Variants of a minibinder against a DUF473 domain-containing protein

The target is a DUF473 domain-containing protein from Methanocaldococcus.

Target sequence: MRVYGIFGIKESAINELIENHIKTFTIINAYNLETLKNLKEGDFIFITSTLKQDLRNGSEGVLCKVLEVSIIPQIITGFEEKEVIAGRLKVEMLGFAKCSITNSEYIEIRFRTF

Starting binder sequence: SLEEQRKEAKELLVFLIANRKLAKSGKFKGQDARFNKKNVSKIIKSAEGHIAYLIKRIAELEKQIAAAQ

All structures and binding changes described here are computed predictions, not measurements.

The first mutant carries the swap F35M, in a binder loop where F35 rests against target F96. Were the binder to take on F35M, the predicted result would be an improvement in binding. Methionine keeps the contact with target F96, and binder D32 now reaches that ring too. A flexible hydrophobic chain may let the loop settle more easily than a rigid ring does. This mutant becomes the template, the best design so far, on which further swaps are made and judged.

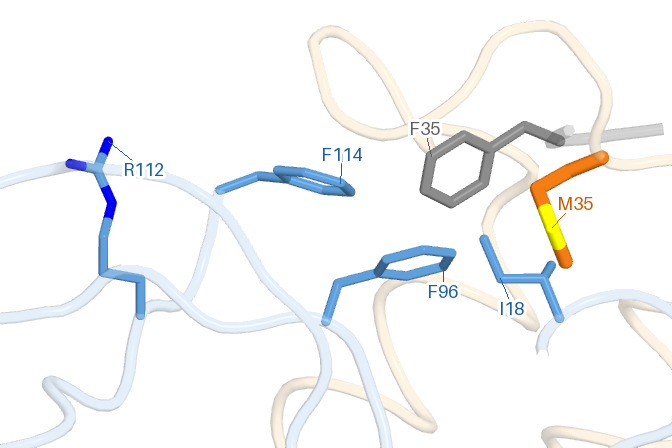
F35M near target I18, F96, R112 and F114, with the old side chain in gray, the new one in orange and target residues in blue. Each close-up shows one of several predicted models, with close polar atoms joined by dashes; some don't hold up in repeat predictions, and the text doesn't count them.

H50F changes a histidine in the binder's second helix that hydrogen-bonds to target E92 and touches target L94. Predicted affinity shows a steep decline from the template. The mutant cannot be placed reliably on the target, so its contacts are unknown. Phenylalanine cannot form the hydrogen bond, which this particular template may depend on. H50 stays.

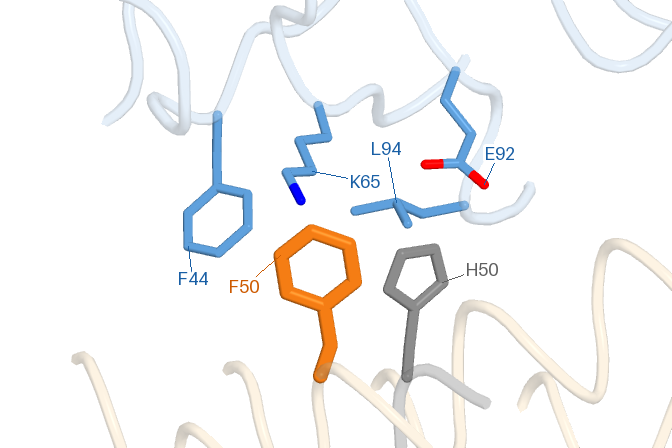
H50F beside target F44, K65, E92 and L94.

F15Y+L16F alters neighbors in the first helix. Binder F15 sits among target L63, G95, F96, A97 and F111, while binder L16 touches target L94. As a variant of the template, F15Y+L16F is predicted to be a far weaker binder. No dependable bound arrangement emerges. A hydroxyl in a hydrophobic site or crowding by the added ring could be responsible, but the two effects cannot be separated. Neither swap is kept.

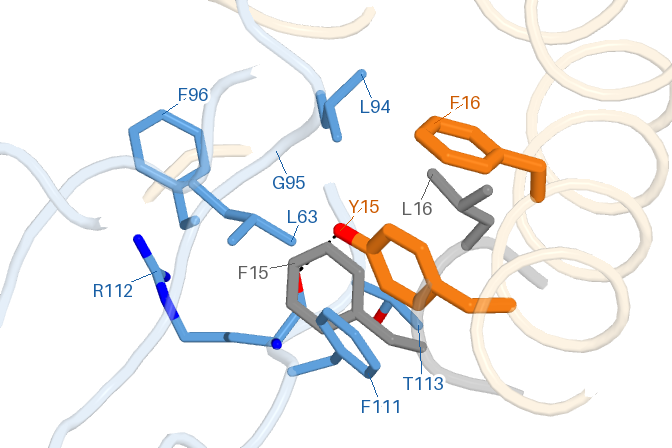
F15Y+L16F among target L63, L94, G95, F96 and F111.

R34L replaces a loop arginine that forms a salt bridge with target E11 and a hydrogen bond with target N15. In the R34L mutant, modelled binding is about as strong as in the template. Leucine lies against target G61 and F96, while binder D32 loses touch with that ring. The new nonpolar contacts may roughly repay the lost polar ones. The template keeps R34.

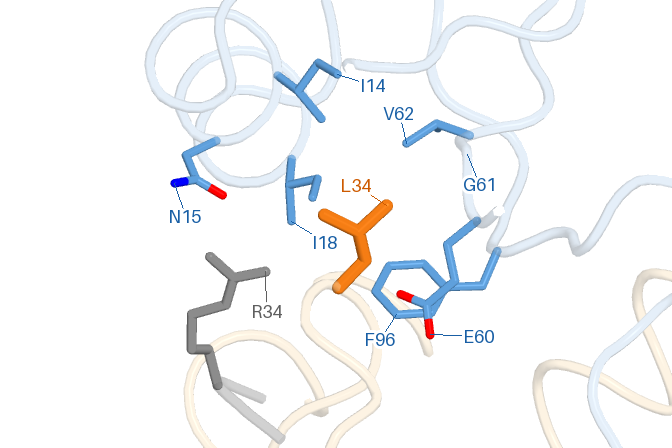
R34L near target N15, I18, G61 and F96, with the old binder laid onto the new pose.

N39E+K42E places two acids on the second helix. Binder N39 touches target E19, and binder K42 hydrogen-bonds to that residue's backbone while leaning on target H21. As a result of N39E+K42E, predicted affinity decreases sharply. The mutant's position on the target is uncertain. Repulsion from the acidic target E19 is plausible, as is loss of the lysine's hydrogen bond, and neither swap can be singled out. Both are dropped.

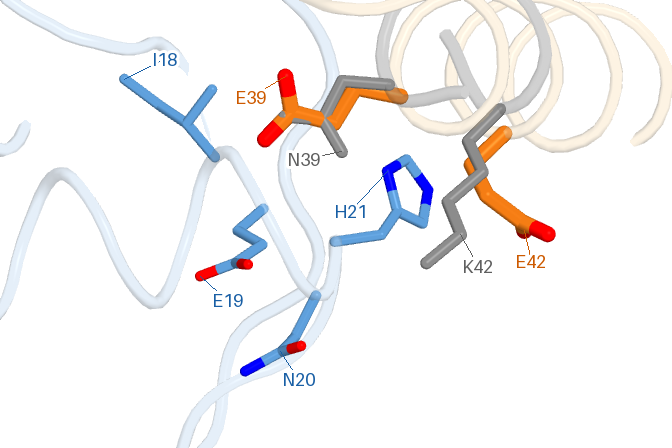
N39E+K42E alongside target I18, E19, N20 and H21.

N39Q lengthens the amide side chain that touches target E19. Were the binder to take on N39Q, the expected result would be a loss of binding. Glutamine hydrogen-bonds to the backbone of target E19, but binder K42 gives up its own bond there. Binder N19 also leaves target G95, and binder F28 leaves target F96. The extra length seems to buy a bond at the expense of the wider fit, and N39 stays.

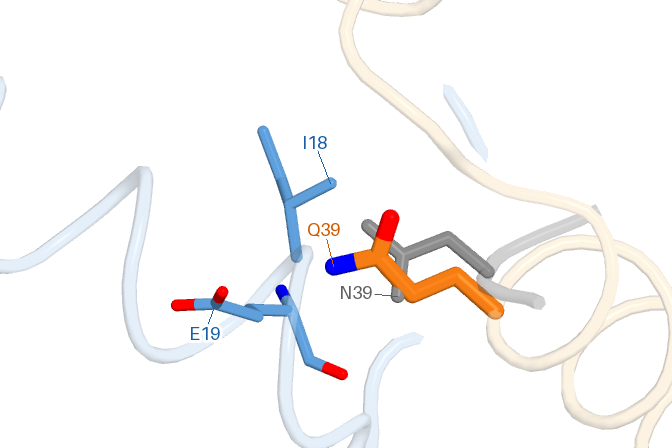
N39Q next to target I18 and E19.

M35I puts a branched side chain where the loop methionine meets target F96. Computed affinity shows no real departure from the template. Isoleucine still meets that ring, although binder D32 no longer does. The position appears to accept either aliphatic chain, and the D32 contact seems to matter little. M35 is retained.

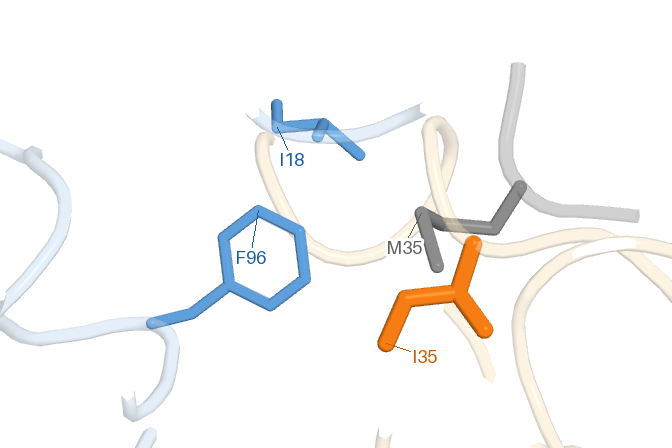
M35I with target I18 and F96.

Q31L swaps a loop glutamine that only grazes target E60. As a variant of the template, Q31L is predicted to bind about equally well. Leucine reaches target I18, E60, G61 and F96, and its backbone hydrogen-bonds to target E60. The contacts do not explain why this broader footprint brings no gain. The template is unchanged.

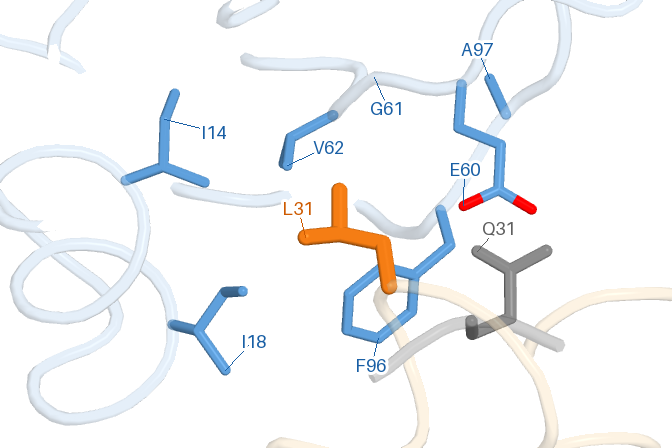
Q31L amid target I18, E60, G61 and F96.

F15V+S46T involves both helices. Binder F15 occupies the hydrophobic patch around target L63, F96 and F111, and binder S46 hydrogen-bonds to target E92. In the F15V+S46T mutant, modelled binding is much weaker than in the template. The complex is too uncertain to yield contacts. Valine probably underfills the patch, though threonine's added methyl could also disturb the hydrogen bond. The pair is set aside.

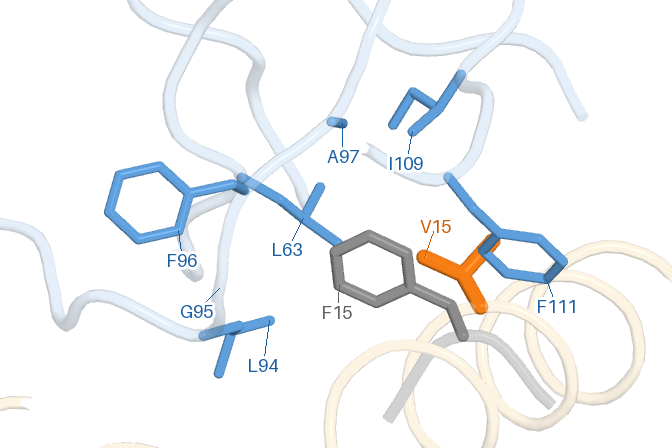
F15V facing target L63, G95, F96, A97 and F111.

N39K brings a long, positively charged side chain to the position touching target E19. As a result of N39K, predicted affinity decreases. No trustworthy placement is found. Since glutamine also does worse here, the short reach of asparagine may matter more than a charge complementary to target E19. The template keeps N39.

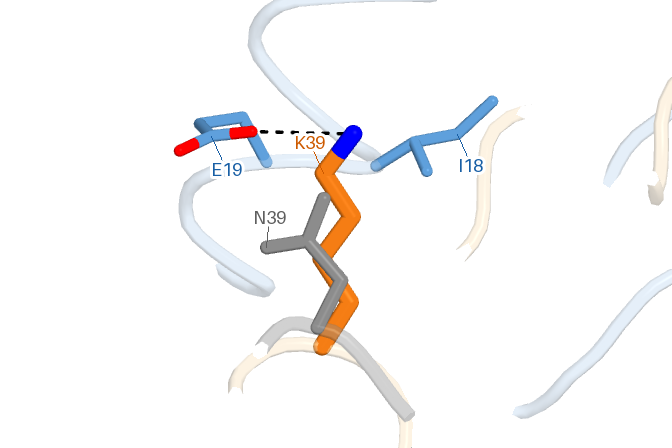
N39K beside target I18 and E19.

F28E turns a loop phenylalanine resting on target F96 into an acid. Were the binder to take on F28E, the model would expect a loss of binding. Glutamate makes no lasting contact with the target. Elsewhere, binder N39 gains a hydrogen bond to the backbone of target I18 and binder H50 reaches target K65, while binder N19, R34 and K42 lose interactions. Removal of the aromatic contact is the likely cost, and F28 stays.

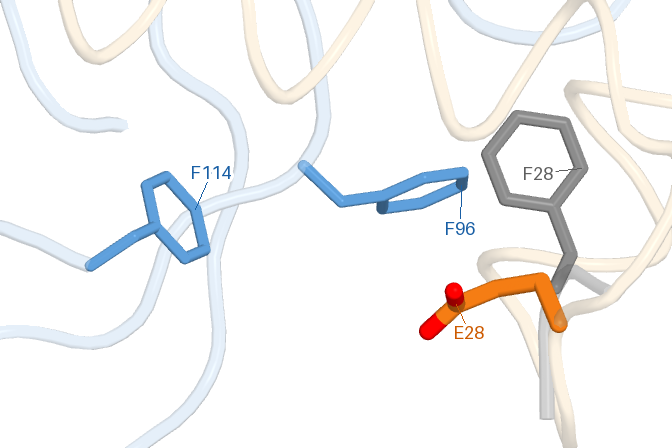
F28E near target F96 and F114.

F28D puts a shorter acid in place of the same ring beside target F96. Predicted affinity again declines from the template. Aspartate also fails to engage the target steadily, this time without other contact changes. That supports the inference that both acids suffer from the missing hydrophobic contact. The swap is not kept.

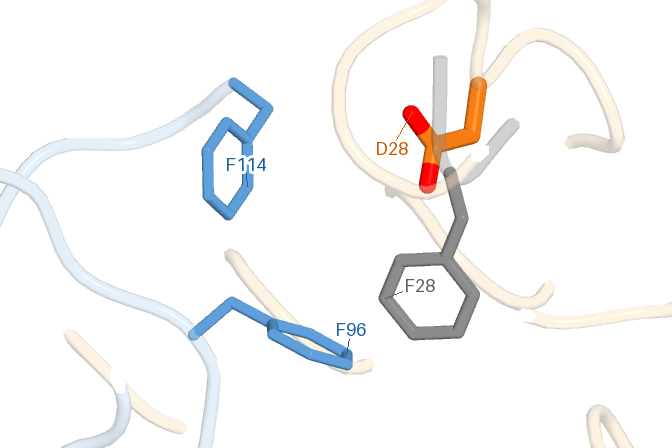
F28D near target F96 and F114.

I43Y enlarges a second-helix residue that touches target H21 and hydrogen-bonds to it through the binder's backbone. As a variant of the template, I43Y is a stronger binder in the prediction. Tyrosine stretches across target M93, L94 and G95 and hydrogen-bonds to the backbone of L94. Binder R34 gains target I18 and the backbone of binder N39 bonds to target H21, while binder K42 loses its bond to target E19. A ring tipped with a hydroxyl seems to suit a strand offering both nonpolar surface and an accessible backbone. This mutant becomes the template.

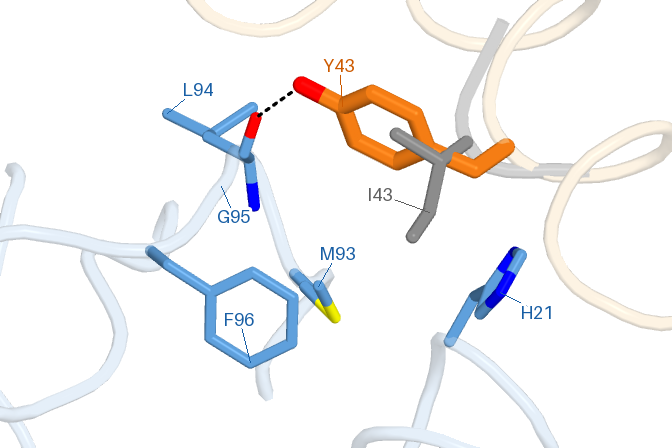
I43Y with target H21, M93, L94, G95 and F96.

Y43T shortens the side chain lying across target M93, L94 and G95 while retaining a hydroxyl. In the Y43T mutant, computed binding is weaker than in the template. Threonine hydrogen-bonds to target H21 instead, and the binder shifts, losing contacts with target N15, I18 and F111 while gaining a bond to target E60. A hydroxyl apparently does not suffice without the reach to meet the strand. Y43 stays.

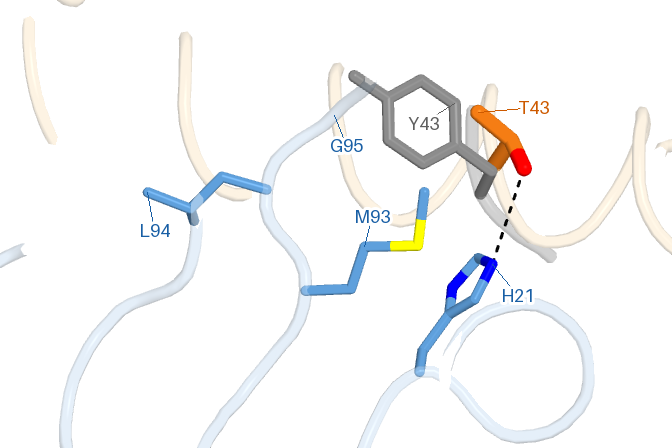
Y43T with target H21, M93, L94 and G95.

L22V+Y43A trims both the first-helix leucine touching target F114 and the tyrosine bonded to target L94. As a result of L22V+Y43A, modelled affinity decreases. Valine meets target T113 and F114, and alanine only target F114. The first helix gains further contacts near the target's C-terminus, but binder E11 and L12 let go of target M1. Losing the tyrosine is a likely cause, given Y43T, although L22V may contribute. Neither is carried forward.

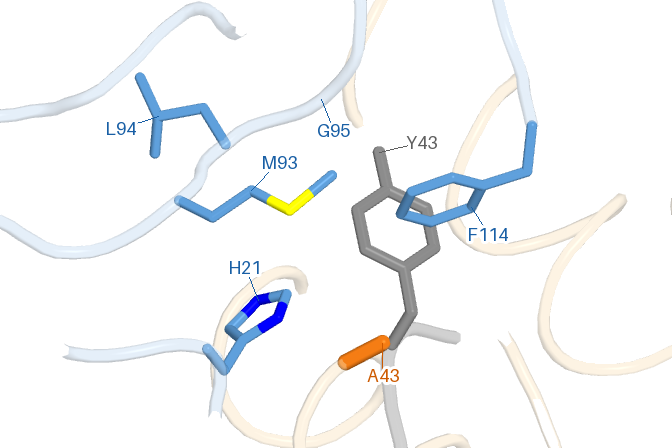
Y43A near target H21, M93, L94, G95 and F114.

Q31N+D32G changes adjacent loop residues. In this template, binder Q31 has no persistent target contact, and binder D32 touches target F96. Were the binder to take on Q31N+D32G, the predicted result would be a large improvement in binding. Asparagine merely brushes target E11, I14, N15 and I18, and glycine holds no contact, but the binder repositions. Its F28 gains target M93 and G95, and its A33 gains target N15. Losses include the salt bridge from binder R34 to target E11 and some first-helix packing against target M1 and F111. The benefit is probably indirect, perhaps through a loop shape that glycine permits, but neither swap is tested alone. Both enter the template.

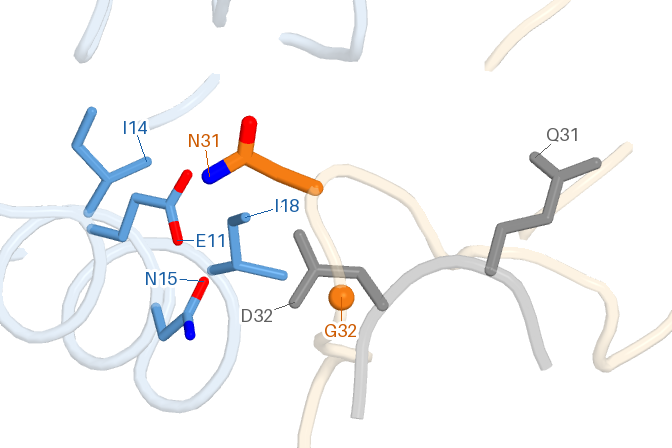
Q31N+D32G near target E11, I14, N15 and I18, with the old binder laid onto the new pose.

N31L puts a hydrophobic residue where asparagine skims the target helix from E11 to I18. Computed affinity declines from the template. Leucine settles against target I14, E60 and G61, and its backbone hydrogen-bonds to target E60. Some contacts appear elsewhere, but binder F28, A33 and M35 lose target G95, N15 and H21, respectively. Leucine may pull the loop out of its new arrangement, which would fit its having no cost in the earlier loop. N31 stays.

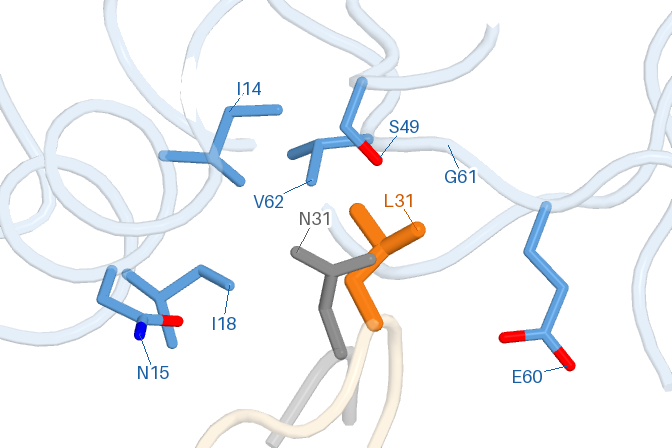
N31L among target I14, N15, I18, E60 and G61.

H50F is now made on the current template, where the histidine touches target K65 and hydrogen-bonds to target E92. As a variant of this template, H50F is predicted to be about as effective a binder. Phenylalanine lies against target F44 and L94, which may offset the lost bond. The same swap is very costly on the earlier template, so the intervening changes may have reduced the binder's reliance on that bond. The template keeps H50.

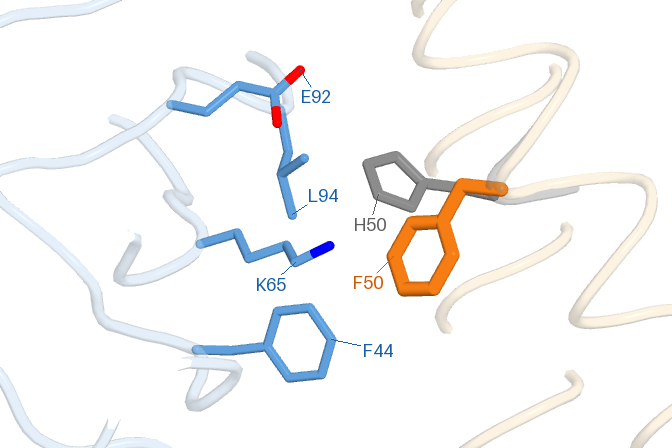
H50F on the current template, beside target F44, K65, E92 and L94.

The best design overall carries Q31N+D32G+F35M+I43Y. It is predicted to bind far better than the starting binder, and its interface is modelled with confidence.

Final binder sequence: SLEEQRKEAKELLVFLIANRKLAKSGKFKGNGARMNKKNVSKYIKSAEGHIAYLIKRIAELEKQIAAAQ

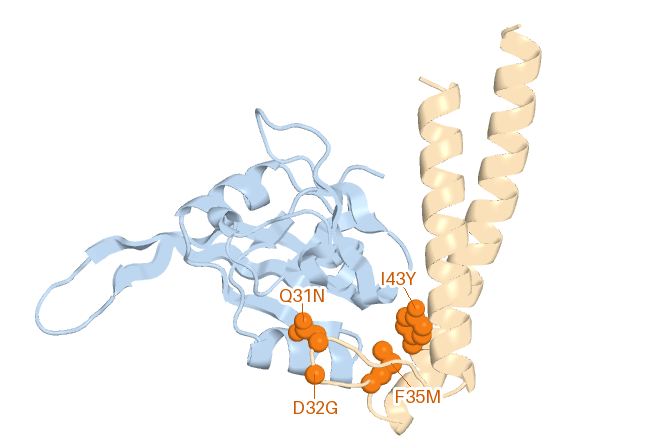
The whole final complex, with the target in pale blue, the binder in pale orange and side chains that differ from the start as orange spheres.

The predictions favor a binder that covers the target strand from M93 to A97 with aromatic side chains. Binder F15 fills the patch that includes target L63, F96 and F111, binder F28 lies over target M93, G95 and F96, and binder Y43 combines packing with a hydrogen bond to the backbone of target L94. Binder L12 and L16 extend this nonpolar face.

Around it, the favored design has a flexible aliphatic residue at 35, the N31 and G32 pair in the loop, and a short amide at 39 that bonds to the backbone of target E19. Binder E11 and N19, which are never varied, bond to the backbones of target M1 and F96. Binder S46 and H50 both bond to target E92, and histidine is the safer choice at 50 because tolerance for phenylalanine depends on the rest of the design.

The predictions argue against acids at binder position 28, longer side chains at 39, small ones at 43, and leucine at 31 alongside G32. Replacing F15 or making position 42 acidic also looks risky, although that evidence comes only from double swaps. Added contacts do not by themselves raise predicted affinity, so a swap is best judged by how the whole binder sits afterward.